# Side-chain replacements in a nanobody against an Enterobacterales cytoplasmic protein

The target was a cytoplasmic protein from Enterobacterales.

Target sequence: MTTPRHELDIAPAQPPYDQDEIVDALMEGAVLTRLGGLRVLRVGDNVFINSERLEMANAEAADALCRYTIIGKKELGEALQDSAFVTELTELINQGYWFFNE

Starting nanobody, numbered sequentially rather than by an antibody scheme: EVQLVESGGGVVQPGGSLRLSCAASGFTISNYSMYWYRQAAGIERELIASITRNGSTTYVDSVKGRFTISRDNSENTMYLQMNSLRAEDTGLYYCAAVFRGVIGGRYGEVQYWGQGTLVTVSS

Co-folded model of the target and the binder:
Amino acid sequence: MTTPRHELDIAPAQPPYDQDEIVDALMEGAVLTRLGGLRVLRVGDNVFINSERLEMANAEAADALCRYTIIGKKELGEALQDSAFVTELTELINQGYWFFNE
Amino acid sequence: EVQLVESGGGVVQPGGSLRLSCAASGFTISNYSMYWYRQAAGIERELIASITRNGSTTYVDSVKGRFTISRDNSENTMYLQMNSLRAEDTGLYYCAAVFRGVIGGRYGEVQYWGQGTLVTVSS
């Protein structure tokens, strides 16, 4: 795959995912790709996406979101059992900041 | 041939009930999240209810408490029970399927649409 289809655009998921769909997909081996050109920054416990601060309950998972452009269950680990983190991840995916590969 | 076929639409008085069915053929719904959309005249199609592979449901506020989505994977069919119908519920009702499994489909967009069944709520 030479160029992701979504690297230059923010396209919200339509229809939106439910949380159980996100967890099921990741546990079944799906991977998420970060939107190209998205500015992601972590300062201490704060995560910023396009200069908007997000409240992240799980520091290791927040670090993974900032560090990697492709993530799956291996990178997220036990954070997938944290309902607060899964809620935040679901919102990121539904906004189009992360997306499942085709 | 892959199809989603809606049925159960009709004319009903305000306060009445209808049960819609969405029968799938050519694929099995077990790896799909299933959706009901409705389209009133002159308006874009709107999502009103969803049900995941695992049975979790979501509704828009305008139908919450009145409509119940359900699925029966063994019958390859999804349903919408509509109670306490109002004139505002008049429209064409579509079912839709979105692949949510890891193998054998495409993530994201609605993969299959039904042709719609008409619901008219009028005195």

None of these binders was made or assayed; structures and outcomes alike were computed.

## 1. S33→Y + T52→F

S33→Y + T52→F seemed to diminish predicted affinity, so the starting design remained the incumbent. Binder S33 in CDR1 had hydrogen-bonded to target E21, while T52 in CDR2 had hydrogen-bonded to target D20 and packed against D18, D20 and E21. The mutant could not be placed reliably. Aromatic rings may have been too bulky for these polar sites.

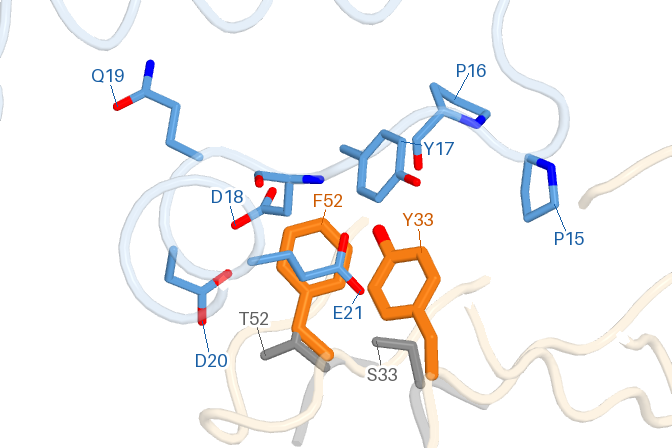
S33→Y + T52→F laid onto the earlier pose near target P15 to E21, with old side chains gray, new ones orange and target residues blue. These views use one predicted model apiece and draw its polar contacts as dashes; the text follows the consensus of the predictions, so the two can differ.

## 2. S56→G + R100→H

Given S56→G + R100→H, binding was expected to weaken. Binder S56 in CDR2 had hydrogen-bonded to target D20. In CDR3, R100 had hydrogen-bonded to the target's P15 backbone, packed against Y17 and formed a salt bridge with E21. No dependable pose emerged, but glycine lacks a hydroxyl and histidine is short and mostly uncharged, so either could have contributed.

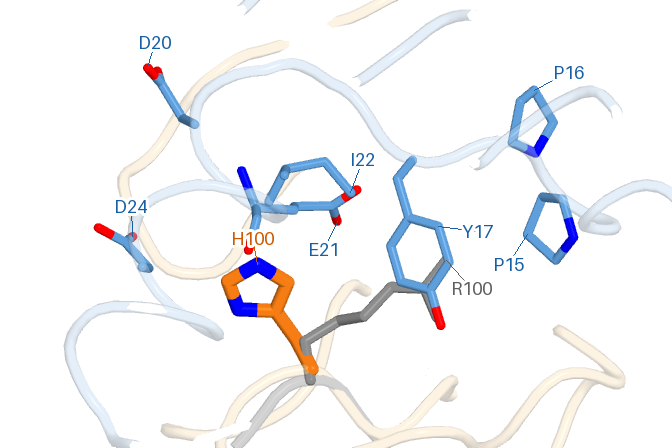
R100→H beside target P15, Y17 and E21.

## 3. Y35→W + R100→M

Y35→W + R100→M weakened computed affinity and left the binding geometry uncertain. Binder Y35 in CDR1 had rested on target P15, a familiar pairing of aromatic ring and proline. Tryptophan enlarged that ring, while methionine removed the charge with which R100 had met target E21. Their effects could not be separated.

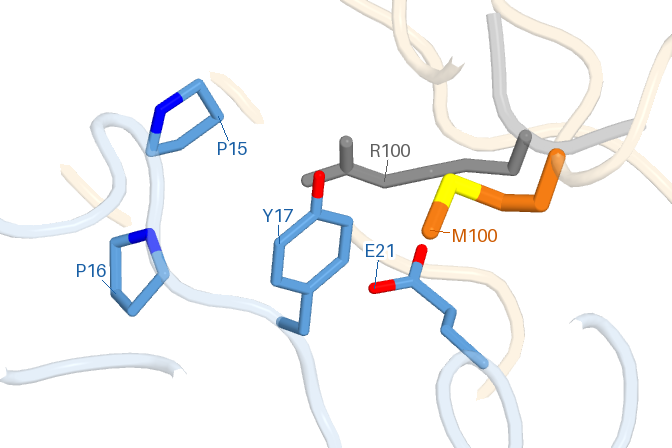
R100→M beside target P15, P16, Y17 and E21.

## 4. N54→R

The N54→R mutant's affinity was estimated to be higher than the incumbent's. This CDR2 asparagine had hydrogen-bonded to target D24; arginine formed a salt bridge there and also packed against target D20. A long, positive side chain probably suited this acidic stretch of helix. The mutant became the incumbent.

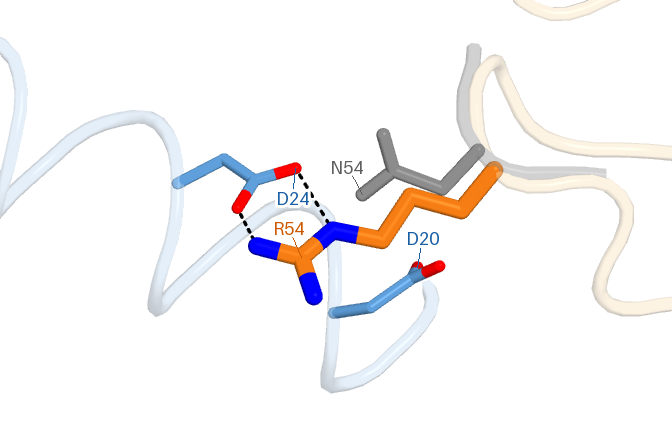
N54→R beside target D20 and D24.

## 5. V102→I

Predicted binding with V102→I held about level. Binder V102 in CDR3 had lain against target E28, whereas isoleucine made no persistent contact. That packing apparently contributed little by itself. With no advantage to the larger side chain, valine was retained.

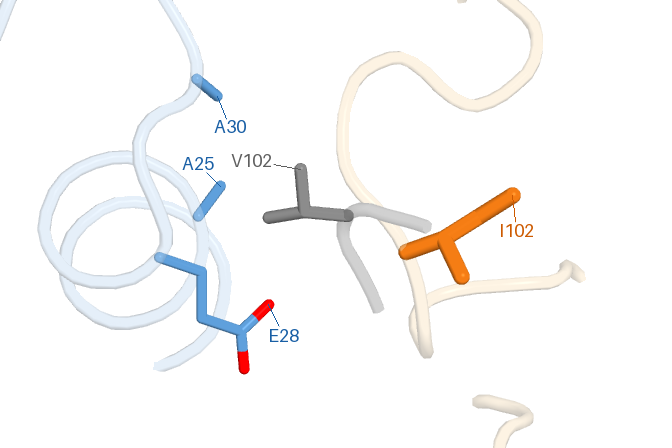
V102→I near target A25, E28 and A30.

## 6. V98→I + Y107→F

V98→I + Y107→F seemed to enhance modelled affinity, and both CDR3 replacements were carried forward. Binder I98 met target P15 as valine had. F107 kept tyrosine's contacts with target Y17, A25 and F100 and added A30. Binder V102 also reached A30, while framework L47 lost touch with target P16. Fuller packing on the proline or a less polar ring on the hydrophobic patch might have explained the gain.

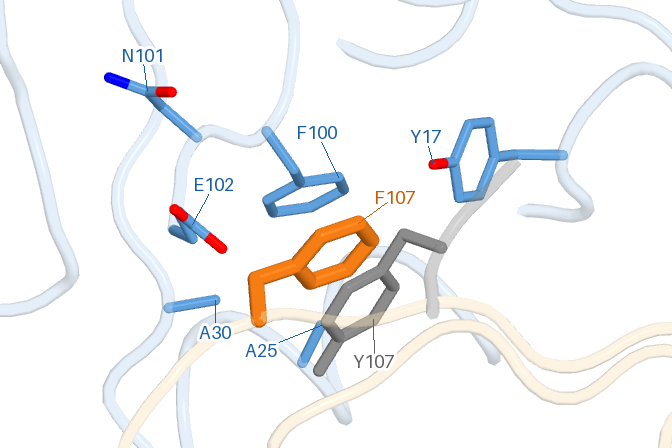
Y107→F among target Y17, A25, A30 and F100, with the old binder laid onto the new pose.

## 7. S56→Y + R100→E

Given S56→Y + R100→E, the model expected greatly diminished binding, and it found no trustworthy pose. Binder S56 had only grazed target D18 and D20, but R100 had hydrogen-bonded to the target backbone at P15 and P16 and paired with E21. Glutamate probably turned that attraction into repulsion, although crowding by tyrosine could not be excluded.

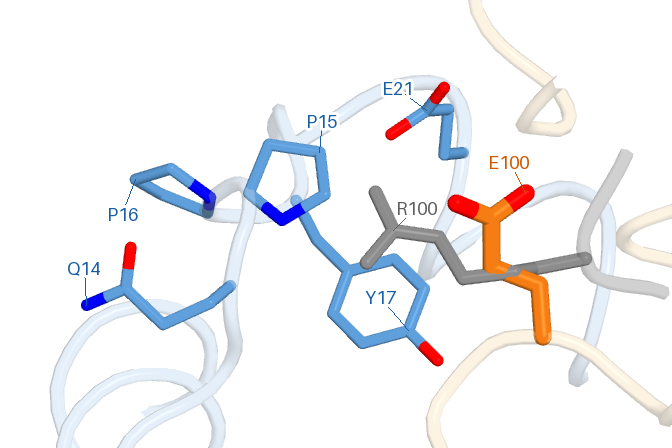
R100→E beside target P15, P16, Y17 and E21.

## 8. T28→S + I98→V

T28→S + I98→V weakened predicted affinity. Binder position 28, in CDR1, made no lasting contact as either residue. V98 still touched target P15, but binder V102 lost target A30. The smaller side chain at 98 was the likelier cause, since it lay in the interface, though it was not changed alone.

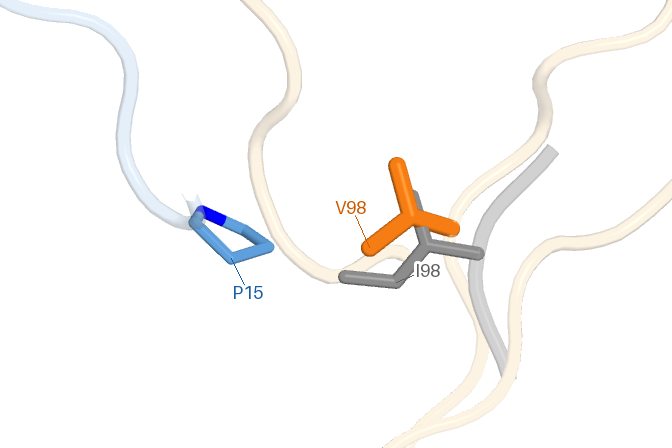
I98→V beside target P15.

## 9. Y35→R + R106→H

The affinity of the Y35→R + R106→H mutant was estimated to be far below the incumbent's. Binder Y35 had packed against target P15, and R106 in CDR3 against target E102. The mutant's placement was unresolved, so loss of the aromatic partner for the proline was only one possible explanation.

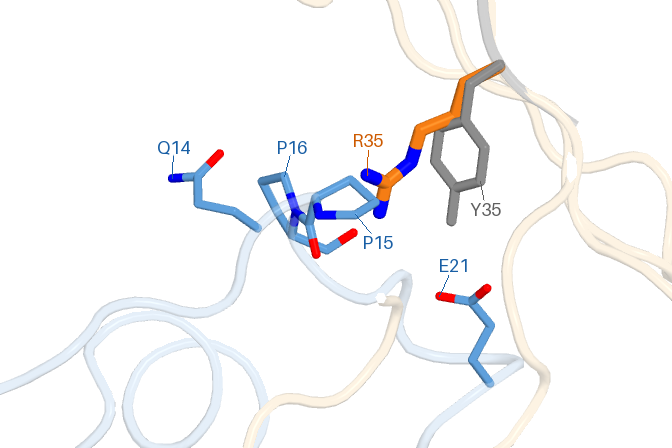
Y35→R laid onto the earlier pose near target Q14, P15, P16 and E21.

## 10. Y35→R + R54→N

Computed binding with Y35→R + R54→N worsened sharply, with no reliable geometry. The binder gave up both the ring that met target P15 and the arginine that paired with target D24. Asparagine at 54 had supported a defined pose in the starting design, which suggested that Y35→R accounted for much of the decline.

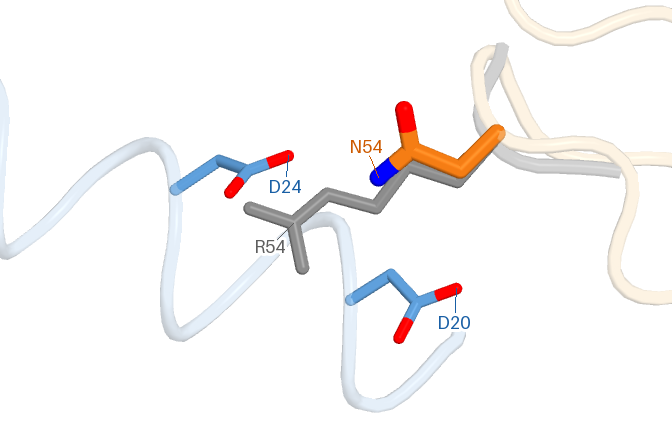
R54→N laid onto the earlier pose beside target D20 and D24.

## 11. R100→I + F107→S

R100→I + F107→S seemed to diminish predicted affinity severely, and the pose shifted. Binder I100 packed against target Y17, E21, I22, A25 and F100, without arginine's salt bridge or hydrogen bonds. Binder S107 left target Y17 and A25 and hydrogen-bonded to target V31 and E102, while binder V102 lost target E28. The new contacts apparently could not make up for the missing charge and hydrophobic ring.

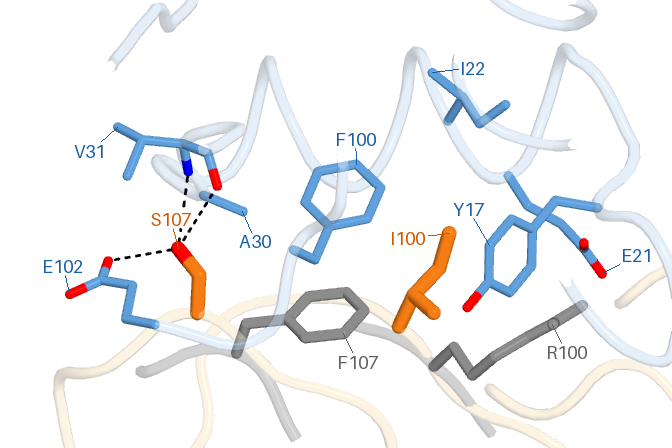
R100→I + F107→S among target Y17, E21, I22, V31, F100 and E102.

## 12. T52→S

Given T52→S, binding was expected to be essentially unaltered, and the incumbent stayed. Serine kept the hydrogen bond to target D20 but gave up packing on D18 and E21, suggesting that the hydroxyl mattered more than threonine's methyl. Elsewhere, binder V102 reached target A25 and the F107 backbone bonded to target N101, while binder R100 lost its hydrogen bond to the P15 backbone.

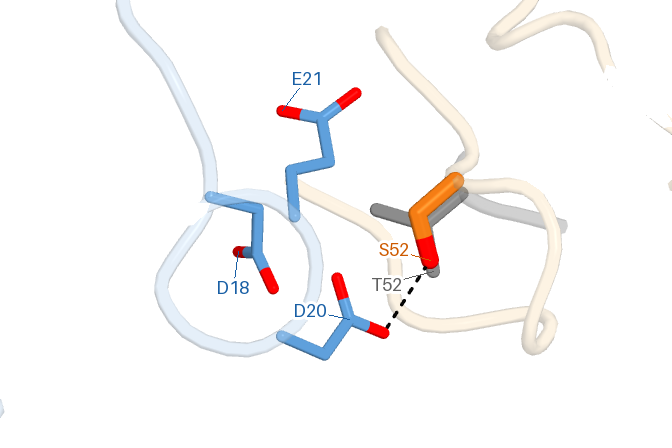
T52→S beside target D18, D20 and E21.

## 13. Y35→A + V102→M

Y35→A + V102→M greatly weakened modelled affinity, and no convincing pose was obtained. Alanine removed the ring that had covered target P15, and methionine lengthened a side chain that had touched target E28 and A30. The earlier tolerance of isoleucine at binder position 102 pointed tentatively toward the lost tyrosine.

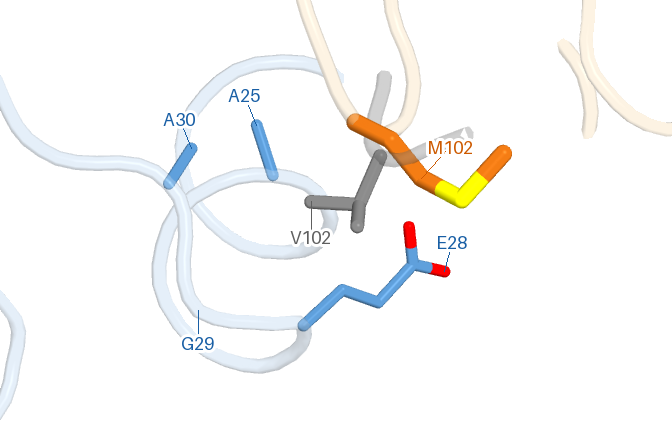
V102→M near target A25, E28, G29 and A30.

## 14. T52→S + I98→V

The T52→S + I98→V mutant's affinity was estimated to be lower than the incumbent's. Binder S52 hydrogen-bonded to target D20 and touched E21, V98 still met target P15, and framework L47 regained target P16. Because T52→S alone had been neutral, the comparison implicated I98→V. The contacts did not explain why; isoleucine may simply have filled the space better.

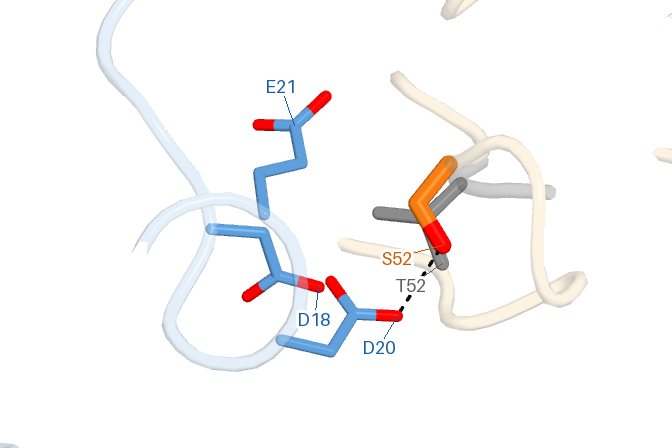
The T52→S replacement of this pair, beside target D18, D20 and E21.

## 15. Y35→W

Predicted binding with Y35→W worsened steeply. Tryptophan packed against target P15 as tyrosine had, so the contacts offered no explanation. This lone replacement showed that an aromatic ring was not sufficient at binder position 35, where tyrosine's size, shape or hydroxyl presumably mattered.

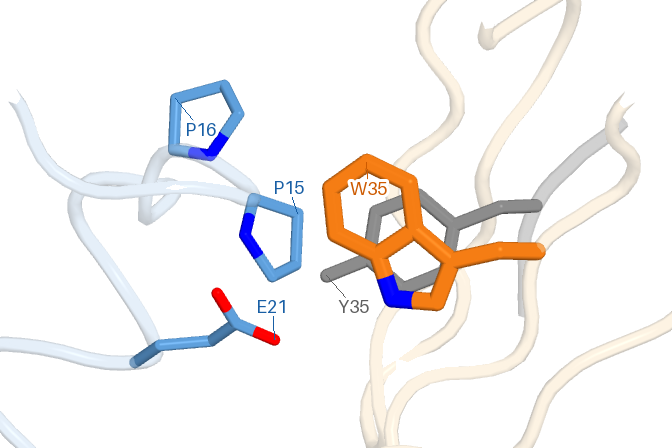
Y35→W beside target P15, P16 and E21.

## 16. R100→Y + F107→I

R100→Y + F107→I seemed to diminish computed affinity greatly. Binder Y100 lay against target Y17 and E21 without arginine's salt bridge or bonds to the backbone. I107 kept only target F100 of phenylalanine's partners, and binder V102 lost target E28. Both the missing charge and the sparser hydrophobic packing could have contributed.

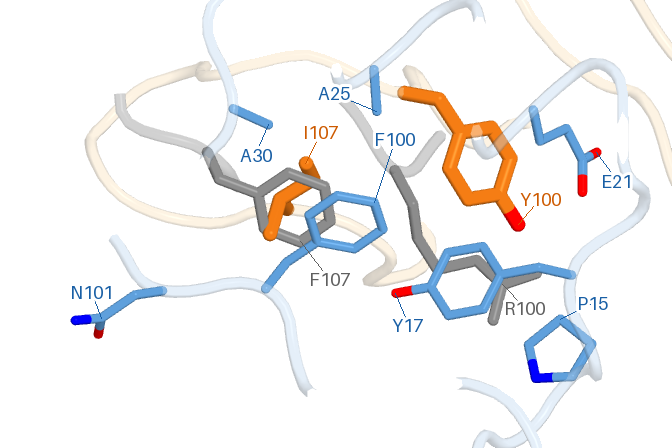
R100→Y + F107→I among target P15, Y17, E21, A25, A30 and F100.

## 17. T52→S + F107→L

Given T52→S + F107→L, the model expected improved binding, and the mutant became the incumbent. Binder S52 kept the hydrogen bond to target D20 and packing on E21. L107 retained target Y17, A25 and F100, gave up A30, and hydrogen-bonded through its backbone to target N101.

Binder R106 now packed against N101, binder E109 hydrogen-bonded to it, and binder V102 reached target A25, although R100 lost its bond to the target's P15 backbone. Since T52→S alone had been neutral, leucine appeared responsible, at least alongside serine. It may have let CDR3 settle closer to the target loop.

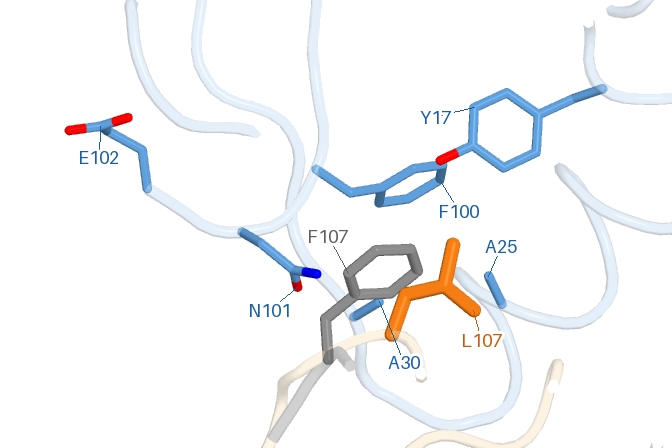
F107→L among target Y17, A25, A30, F100 and N101.

## 18. R54→G + R106→H

R54→G + R106→H severely weakened predicted affinity and left the pose in doubt. Binder R54 had packed against target D20 and formed a salt bridge with D24, while R106 had rested on target N101. Removing positive charge opposite an acidic surface was a plausible cause, but neither replacement was isolated.

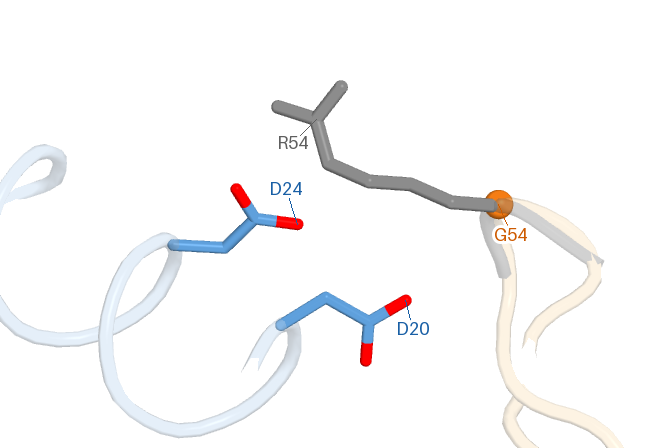
R54→G laid onto the earlier pose beside target D20 and D24.

## 19. L107→K

The L107→K mutant's affinity was estimated to be far lower than the incumbent's. Where leucine had packed among target Y17, A25 and F100, lysine merely brushed Y17. The pose moved, and binder V102 lost target A25 and A30 along with its backbone hydrogen bond to target E28. The cost of burying a charge in a hydrophobic patch probably displaced the loop.

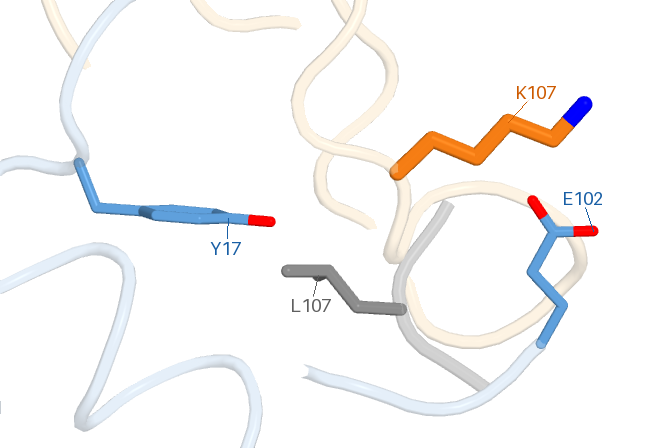
L107→K near target Y17 and E102, with the old binder laid onto the new pose.

## What the target wants from a binder

The best design was mutant 17, which carried T52→S + N54→R + V98→I + Y107→L. Its predicted binding was far better than that of the start, and its interface was modelled with confidence.

Final sequence: EVQLVESGGGVVQPGGSLRLSCAASGFTISNYSMYWYRQAAGIERELIASISRRGSTTYVDSVKGRFTISRDNSENTMYLQMNSLRAEDTGLYYCAAIFRGVIGGRLGEVQYWGQGTLVTVSS

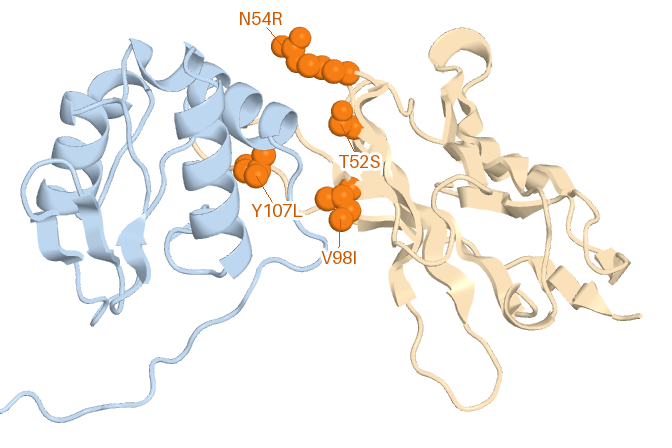
The whole final complex, with the target pale blue, the binder pale orange and the side chains that differ from the start as orange spheres.

Opposite the target's acidic helix, the predictions favored arginines and small hydroxyl-bearing residues. Binder R54 paired with target D24, R100 with E21, and the unvaried R53 with D24 and E28. Binder S33, S52 and S56 hydrogen-bonded to target E21, D20 and D18 respectively, and threonine served about as well as serine at 52.

Elsewhere they favored closely fitted hydrophobic groups. Target P15 was best met by tyrosine at binder position 35 and isoleucine at 98. The patch formed by target Y17, A25 and F100 was best met by leucine at 107, with phenylalanine also accommodated. Binder V102 packed alongside, and R106 and E109 engaged target N101.

The predictions argued most directly against tryptophan at 35 and lysine at 107. Every mutant that replaced binder R100 or R54, returned 98 to valine, or put an aromatic ring at 33, 52 or 56 also fared worse, though that evidence came only from paired replacements.